Nanobody design against bacterial 2-amino-4-hydroxy-6-hydroxymethyldihydropteridine pyrophosphokinase

The target was bacterial 2-amino-4-hydroxy-6-hydroxymethyldihydropteridine pyrophosphokinase: MTRAFLSLGSNMGDSLTLLRNAVDSLDGVVAVSPLYRTDPVGGPEQDPFLNIVVEIDTDLTPHELLGVCHRLEAAADRVRVVRWGPRTLDVDIVWMDGVTIAEPDLEIPHPRMRSRRFVMAPLADLAPDVAGADWREQAEGHVDRLGPLAAESH

The starting nanobody, numbered sequentially along its chain, was: QVQLQESGGGLVQAGGSLRLSCAAAGRTAFTKRMGWFRQAPGKEREFVGTMRVGVGETYYADSVKGRFIISRDNAKNTVYLQMNSLKPEDTAVYYCAASERNSMEPGAYSYWGQGTQVTVSS

The predicted pose of the binder on its target:
């Protein structure tokens, strides 16, 4: 079992459904961060994003975990909101304990995680040890903390 | 960082065809989407079409649907825009763009090529 962190992001609108479906489809989920709203670069041509970080315990290799990320993204493509156009999901491996990979199709840790507040803020909620003490000063961008990702009604 | 290089632009008669190429180099491990945009003189840059890397799913602007085809050569890390049945209104500088997000919104594209001129004469 290896501790790993995934960053999940989706456009506003039906983003909560995409995020919830992705978390429900993951194996080995240990914790899910609060939800964050992220202001996009690029102004009015881009909707705000919703972002979370998910902590998992996994026996998957790094490439097998990348395959899971791609499968979750592909599944999200099949959830279309005709009125508002397609919504998409991004799933990135940001960290795996004890893993360093720099290959053409896979890099772990994510080389830009520490400069991204939309990654670092939710990551710090789950793993202050991975985020480090000075992440607030090093990360860039603006985020608003929105609270827990609500589970399905039970 | 991703660097993008377009090629294949030129002058063509209406009804003709051109194929544009976009070669990607650098840290491409995080590229999720490649897109094509165009800008005619005095006009806003407009969306032409986009492709999800890996899966290969494509979307096109209505004005080019059925005439333009995006394809990818994974071995060369190159995306193509096949432009068929060209019209004078297709005249523009064509830009390749890459995004680390699956979103199709123009603002999601972080990396841009320098552009290649396509001119369609009557």
């Amino acid at each position: 079992m290896t501790r790993a962190f995934l960053s999940l992001g989706s456009n506003m609108g039906d983003s909560l459904t995409l995020l919830r479906n992705a978390v429900d489809s993951l194996d080995g989920v240990v914790a899910v961060s609060p939800l964050y709203r992220t202001d996009p670069v690029g102004g009015p041509e881009q909707d705000p994003f919703l972002n979370i970080v998910v902590e998992i315990d996994t026996d998957l290799t790094p490439h097998e975990l990348l395959g899971v990320c791609h499968r979750l993204e592909a599944a999200a493509d099949r959830v279309r909101v005709v009125r508002w156009g397609p919504r998409t999901l991004d799933v990135d491996i940001v960290w795996m304990d004890g893993v360093t990979i720099a290959e053409p199709d896979l890099e772990i840790p994510h080389p830009r995680m520490r400069s991204r507040r939309f990654v670092m803020a939710p990551l710090a909620d789950l793993a202050p040890d991975v985020a480090g003490a000075d992440w607030r000063e090093q990360a860039e961008g603006h985020v608003d903390r929105l609270g827990p990702l609500a589970a399905e009604s039970h | 960082q991703v660097q993008l290089q377009e090629s294949g632009g030129g002058l063509v008669q209406a009804g003709g065809s051109l194929r544009l190429s976009c070669a990607a180099a650098g840290r491409t491990a995080f590229t999720k989407r490649m897109g094509w945009f165009r800008q005619a003189p005095g006009k806003e840059r407009e969306f032409v079409g986009t492709m999800r890397v890996g899966v290969g799913e494509t979307y096109y602007a209505d004005s080019v649907k059925g005439r333009f085809i995006i394809s990818r050569d994974n071995a060369k890390n190159t995306v193509y825009l096949q432009m068929n049945s060209l019209k004078p209104e297709d005249t523009a500088v064509y830009y390749c763009a890459a995004s680390e997000r699956n979103s199709m919104e123009p603002g999601a594209y972080s990396y841009w090529g320098q552009g290649t001129q396509v001119t369609v004469s009557s």

All structures and binding outcomes described here were predicted by computation rather than measured.

The first variant was p.Glu100Gln/p.Ser103Gly/p.Pro106Ile, all in the binder's CDR3. Glu100 had formed salt bridges with target Arg112 and Arg116, Ser103 had hydrogen-bonded to target Asn11 and Thr88, and Pro106 had no consistent partner. Predicted binding was greatly reduced. The nanobody could not be placed reliably, so its new contacts were unknown. Removing a negative charge beside the arginines was a plausible cause, though the other mutations could also have reshaped the loop.

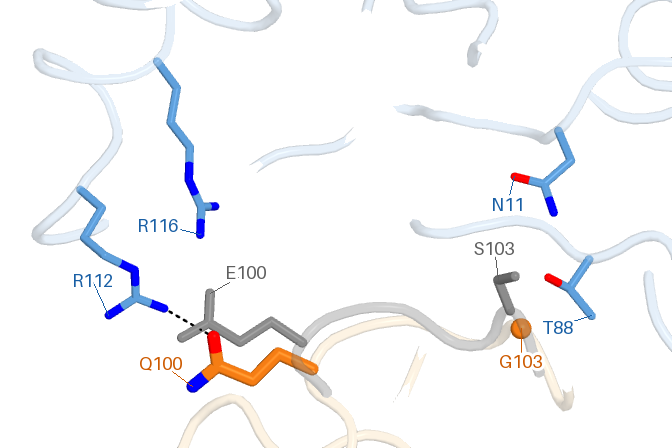
Binder p.Glu100Gln/p.Ser103Gly, with old side chains in gray, new ones in orange, and target Asn11, Thr88, Arg112 and Arg116 in blue. In every panel, a dashed line is a polar contact in that particular model; the text goes by what most predictions agree on, which may be fewer bonds.

Next came p.Arg52Lys/p.Tyr59Ile/p.Gly107Asp. In CDR2, Arg52 had paired with target Asp77 and Tyr59 had no regular contact, while the backbone of CDR3 Gly107 had bonded to target Gln46. The variant was much less likely to bind, by the model. Lys52 kept the salt bridge, Ile59 grazed target Arg80, and Asp107 lay against target Gly42 and hydrogen-bonded to Gln46. These contacts did not explain the decline.

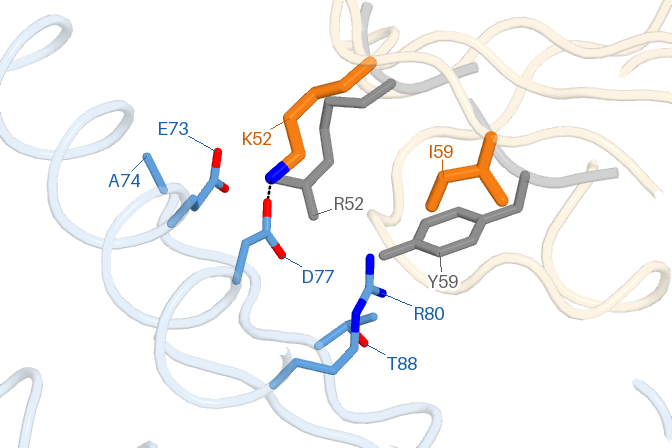
Binder p.Arg52Lys/p.Tyr59Ile near target Glu73, Asp77 and Arg80.

The single mutation p.Ala29Ser changed a CDR1 alanine that had rested on target Asp105 and shared a backbone hydrogen bond with target Pro104. Predicted binding was reduced. Serine gained a hydrogen bond to target Glu107, but the backbone bond disappeared, as did the one from binder Ser103 to target Thr88. The new bond may not have repaid those losses.

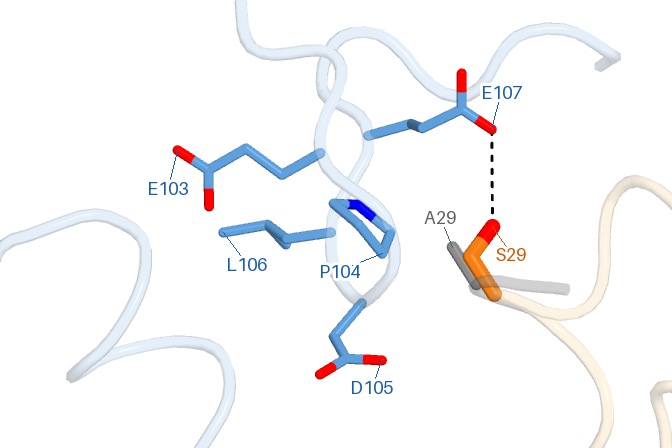
Binder p.Ala29Ser beside target Pro104, Asp105 and Glu107.

In p.Ala29Ser/p.Phe30Gly/p.Glu105Asp, the same mutation was joined by changes to CDR1 Phe30, which had lain against target Glu107, His110 and Pro111, and CDR3 Glu105, which had bonded to the backbone of target Asp47 despite their like charges. Predicted binding fell sharply. Ser29 bonded to both Pro104 and Glu107 of the target, but Gly30 only brushed target Arg112, and binder Asp105 scarcely reached target Gln46. Losing the ring's nonpolar surface probably contributed.

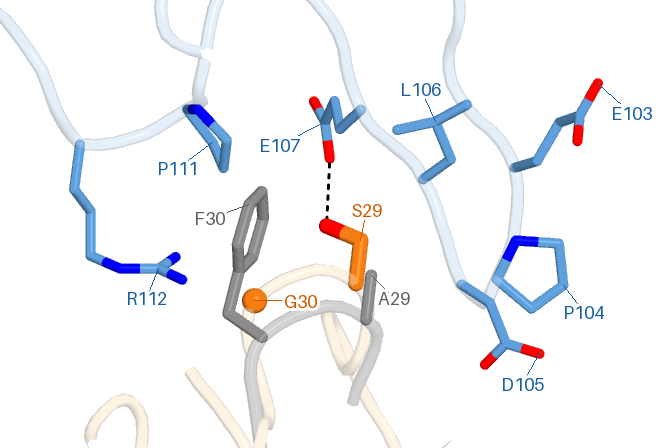
Binder p.Ala29Ser/p.Phe30Gly with target Pro104, Glu107, Pro111 and Arg112.

The variant p.Asn102Ser/p.Ser103Gly/p.Glu105Asp altered CDR3. Asn102 had hydrogen-bonded to target Glu73, Leu89 and Asp90, Ser103 to target Asn11 and Thr88, and Glu105 to target Asp47. By the model, binding became far less likely. The bonds to Asp90 and Thr88 survived and binder Asp105 met target Phe49, but the other bonds were gone. Shortening these side chains together may have thinned the polar network too much.

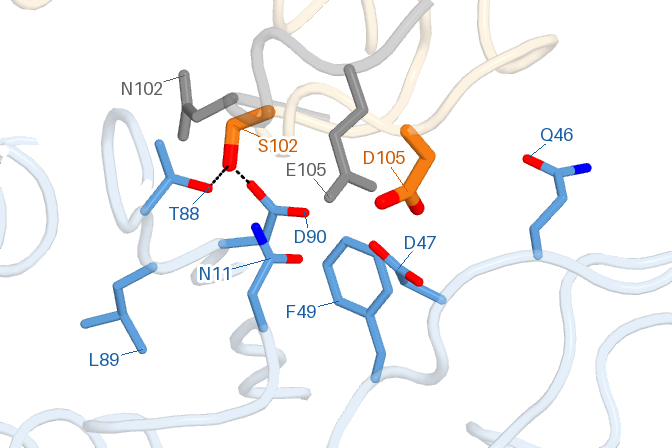
Binder p.Asn102Ser/p.Glu105Asp with target Asp47, Phe49, Thr88, Leu89 and Asp90.

With p.Tyr109Gly, CDR3 lost a tyrosine that had no persistent contact with the target. Predicted binding was reduced. Glycine had no partner either, yet CDR1 contacts changed: Arg33 gained a salt bridge to target Asp77, for example, while Ala29 left target Pro104 and Asp105. This suggested that the tyrosine helped support the binding loops.

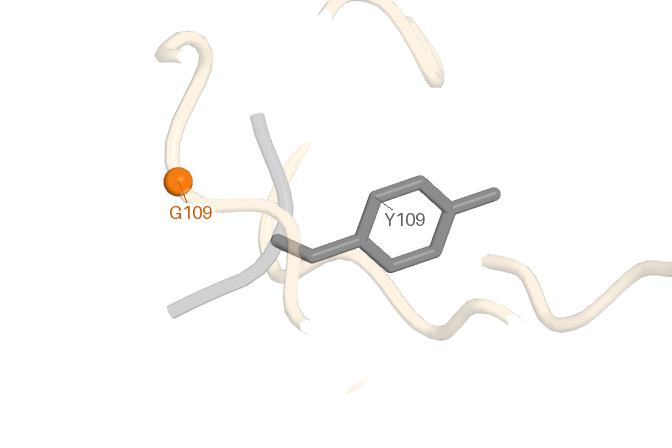
Binder p.Tyr109Gly, with no target residue close enough to draw.

The starting design, still the current lead, then received p.Ala29Ser/p.Phe30Leu/p.Asn102Ser. Ala29 and Phe30 had lined the target stretch from Pro104 to Pro111, and Asn102 had bonded to target Glu73, Leu89 and Asp90. Predicted binding was improved, and this variant became the current lead.

Ser29 kept the backbone bond to target Pro104, added a bond to Glu107 and touched Leu106. Leu30 fitted against target His110, Pro111 and Arg112, and Ser102 held target Leu89 and Asp90. Binder Thr28 also gained a bond to Pro104, and binder Arg33 a salt bridge to Asp77. Leucine may have preserved nonpolar contact while letting CDR1 settle more closely. Both serines had appeared in less favorable variants and leucine was never tried alone, so the gain belonged to the combination.

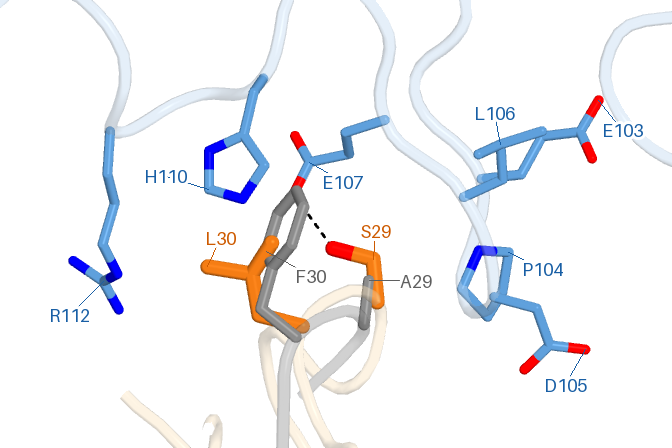
Binder p.Ala29Ser/p.Phe30Leu with target Pro104, Glu107, His110 and Arg112.

The next variant was p.Val53Leu/p.Met104Lys/p.Glu105Asp. In the current lead, CDR2 Val53 had grazed target His70, CDR3 Met104 had rested on target Pro86, and Glu105 had no consistent partner. This variant was more likely to bind, by the model, and all three mutations were carried forward. Their direct contacts were sparse: Leu53 had no steady one, Lys104 brushed target Asp77, and Asp105 brushed target Gln46. Elsewhere, binder Lys32 gained a salt bridge to target Asp90. An added positive charge may have suited this acidic surface, but the contacts offered no firm explanation.

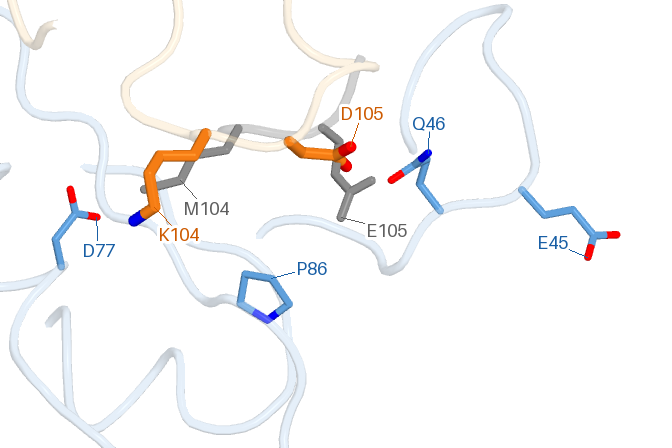
Binder p.Met104Lys/p.Glu105Asp near target Gln46, Asp77 and Pro86.

In p.Thr28Ser/p.Ser29Asn/p.Ser102Ala, every replaced residue had made hydrogen bonds: Thr28 to target Pro104, Ser29 to target Pro104 and Glu107, and Ser102 to target Leu89 and Asp90. Predicted binding was greatly reduced. The nanobody shifted, and although Asn29 added a bond to target Glu103, Ser28 hardly reached Pro104 and Ala102 kept only its backbone bond to Asp90. Binder Arg33 also lost its salt bridge. The missing hydroxyl at 102 and a disturbed CDR1 could both have mattered.

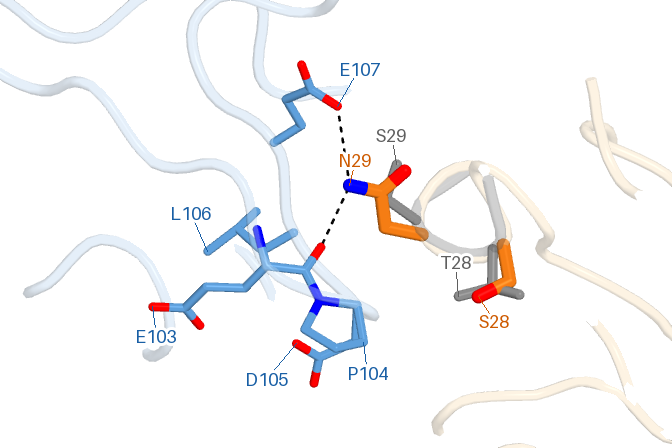
Binder p.Thr28Ser/p.Ser29Asn beside target Glu103 through Glu107.

The mutation p.Tyr59Thr replaced a CDR2 tyrosine that had no lasting target contact. Predicted binding was essentially unchanged, and the current lead was kept. Threonine found no partner either, suggesting that the ring contributed little to the interface.

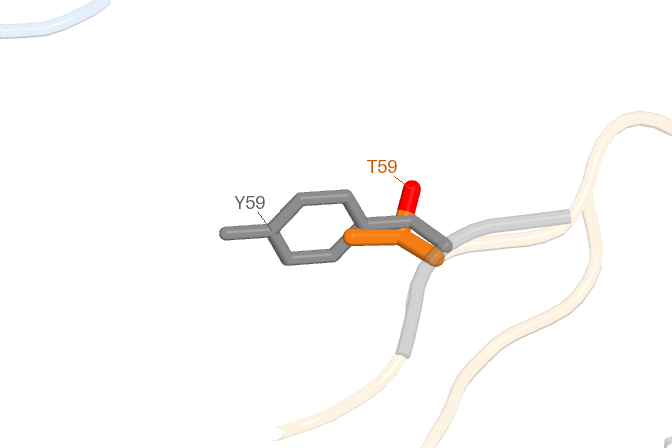
Binder p.Tyr59Thr, with no target residue near enough to show.

The variant p.Leu30Tyr/p.Lys32Arg/p.Arg33Pro changed CDR1. Leu30 had touched target His110, Pro111 and Arg112, Lys32 had formed salt bridges with target Glu73, Asp90 and Asp92, and Arg33 had paired with target Asp77. The model rated it much less likely to bind and gave no dependable arrangement of the complex. Proline removed a charge and may have distorted the backbone, while the larger tyrosine and arginine may have fitted poorly.

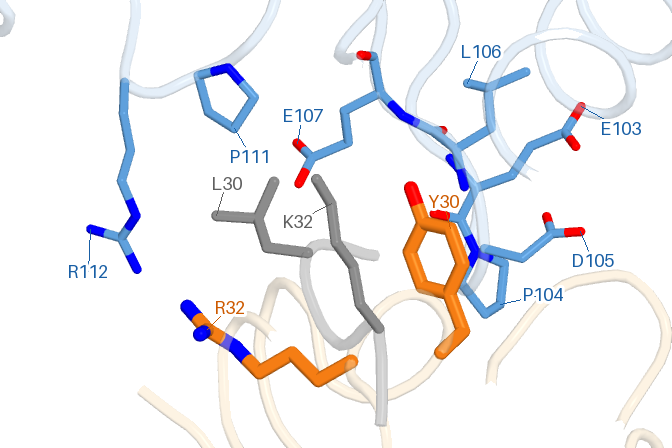
Binder p.Leu30Tyr/p.Lys32Arg overlaid on the earlier design's pose, with target Glu107, Pro111 and Arg112.

The single CDR2 mutation p.Arg52Leu replaced an arginine that had lain against Glu73 and Ala74 of a target helix and formed salt bridges with Glu73 and Asp77. Predicted binding was improved, making this the current lead. Leu52 sat against Ala74 and Asp77. Binder Val55 also reached Ala74, while binder Ser102 and Lys104 gained hydrogen bonds to target Asp90 and the Asp77 backbone, respectively. A compact nonpolar side chain apparently suited the patch around Ala74, perhaps because binder Lys32 and Arg33 already paired with the nearby acids.

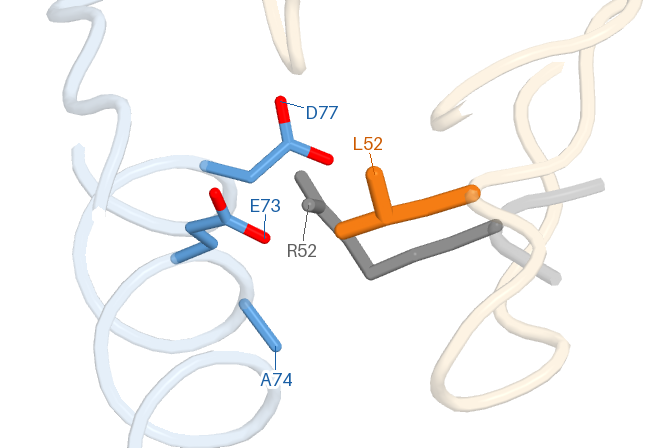
Binder p.Arg52Leu beside target Glu73, Ala74 and Asp77.

Then came p.Ser29Lys/p.Glu57Trp/p.Ser102Trp. Ser29 had bonded to target Pro104 and Glu107, CDR2 Glu57 had paired with target Arg78, and Ser102 had bonded to target Leu89 and Asp90. Predicted binding dropped steeply, and no reliable placement emerged. Large side chains may have crowded the sites the serines had occupied, and tryptophan could not replace the salt bridge at 57.

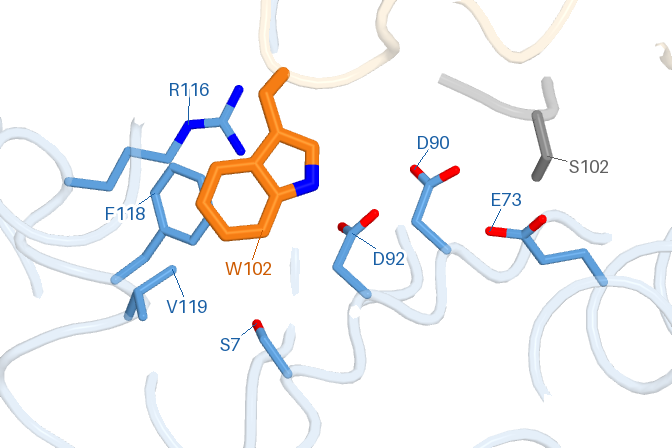
Binder p.Ser102Trp overlaid on the earlier design's pose, with target Glu73, Asp90, Asp92 and Phe118.

In p.Ser29Asp/p.Val55Ile/p.Ser103Arg, the serine bonded to target Glu107 was changed along with CDR2 Val55, which had touched target His70 and Ala74, and CDR3 Ser103, which had rested on target Thr88. Binding was far less likely, by the model. The complex was too uncertain to assign contacts. Aspartate may have been repelled by target Asp105 and Glu107, and arginine may have been too large beside Thr88.

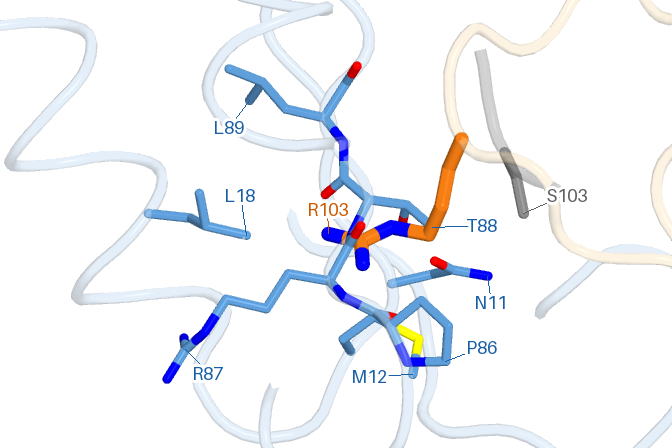
Binder p.Ser103Arg overlaid on the earlier design's pose, with target Asn11, Arg87 and Thr88.

The variant p.Leu30Asn/p.Gly54Phe/p.Asp105Asn altered each CDR. Leu30 had covered target His110, Pro111 and Arg112, Gly54 had skimmed target His70, and binder Asp105 had no regular partner. Predicted binding was strongly reduced. Phe54 settled against His70 and Asn105 remained unengaged. Asn30 hydrogen-bonded to His110 but left Pro111 and Arg112, and binder Thr28 lost its bond to target Pro104. As with glycine at 30, lost nonpolar contact was a likely contributor.

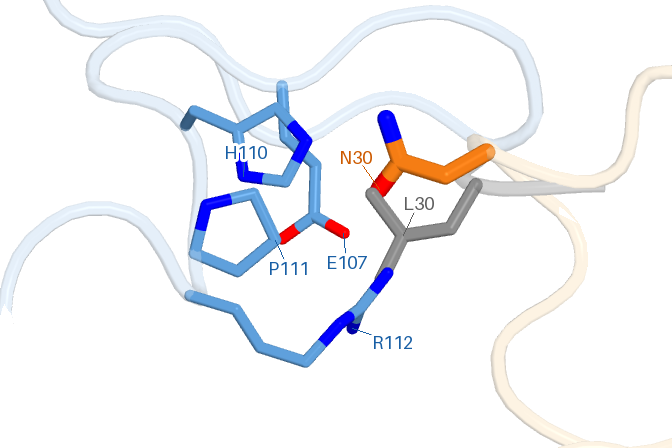
Binder p.Leu30Asn with target Glu107, His110, Pro111 and Arg112.

The best design overall carried p.Ala29Ser/p.Phe30Leu/p.Arg52Leu/p.Val53Leu/p.Asn102Ser/p.Met104Lys/p.Glu105Asp. Its predicted binding was greatly improved over the start, and its interface was modelled with confidence.

Its sequence was: QVQLQESGGGLVQAGGSLRLSCAAAGRTSLTKRMGWFRQAPGKEREFVGTMLLGVGETYYADSVKGRFIISRDNAKNTVYLQMNSLKPEDTAVYYCAASERSSKDPGAYSYWGQGTQVTVSS

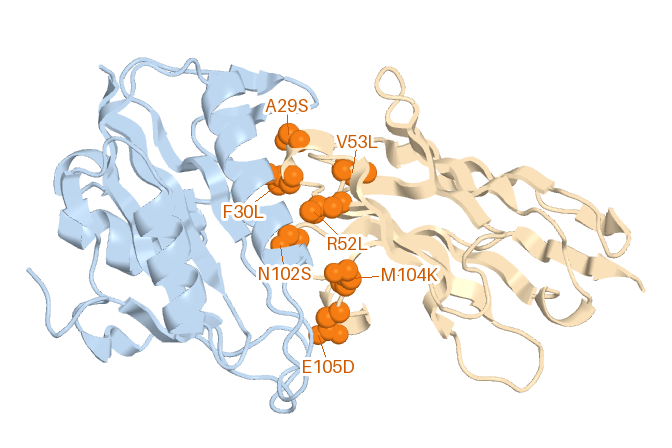
The whole final complex, with the target in pale blue, the binder in pale orange, and side chains that differ from the start as orange spheres.

The predictions favored a CDR1 that followed the target from Pro104 to Arg112. Binder Arg27 paired with target Glu107, Thr28 and a small Ser29 bonded to target Pro104, and Leu30 supplied nonpolar surface, although serine at 29 was favored only in combination. They also favored complementary charges: binder Lys32 at target Glu73, Asp90 and Asp92, binder Arg33 and Lys104 at target Asp77, binder Glu57 at target Arg78, and binder Glu100 at target Arg112 and Arg116. Target Ala74 suited the nonpolar Leu52 and Val55, while target Thr88 to Asp90 suited small polar side chains at binder 102 and 103.

The predictions disfavored glycine at binder 109, even without direct contact. On the weaker evidence of combined mutations, they also argued against glycine, asparagine or tyrosine at 30, charge at 29, bulk at 102 or 103, glycine at 103, and removing the charges at 33, 57 or 100.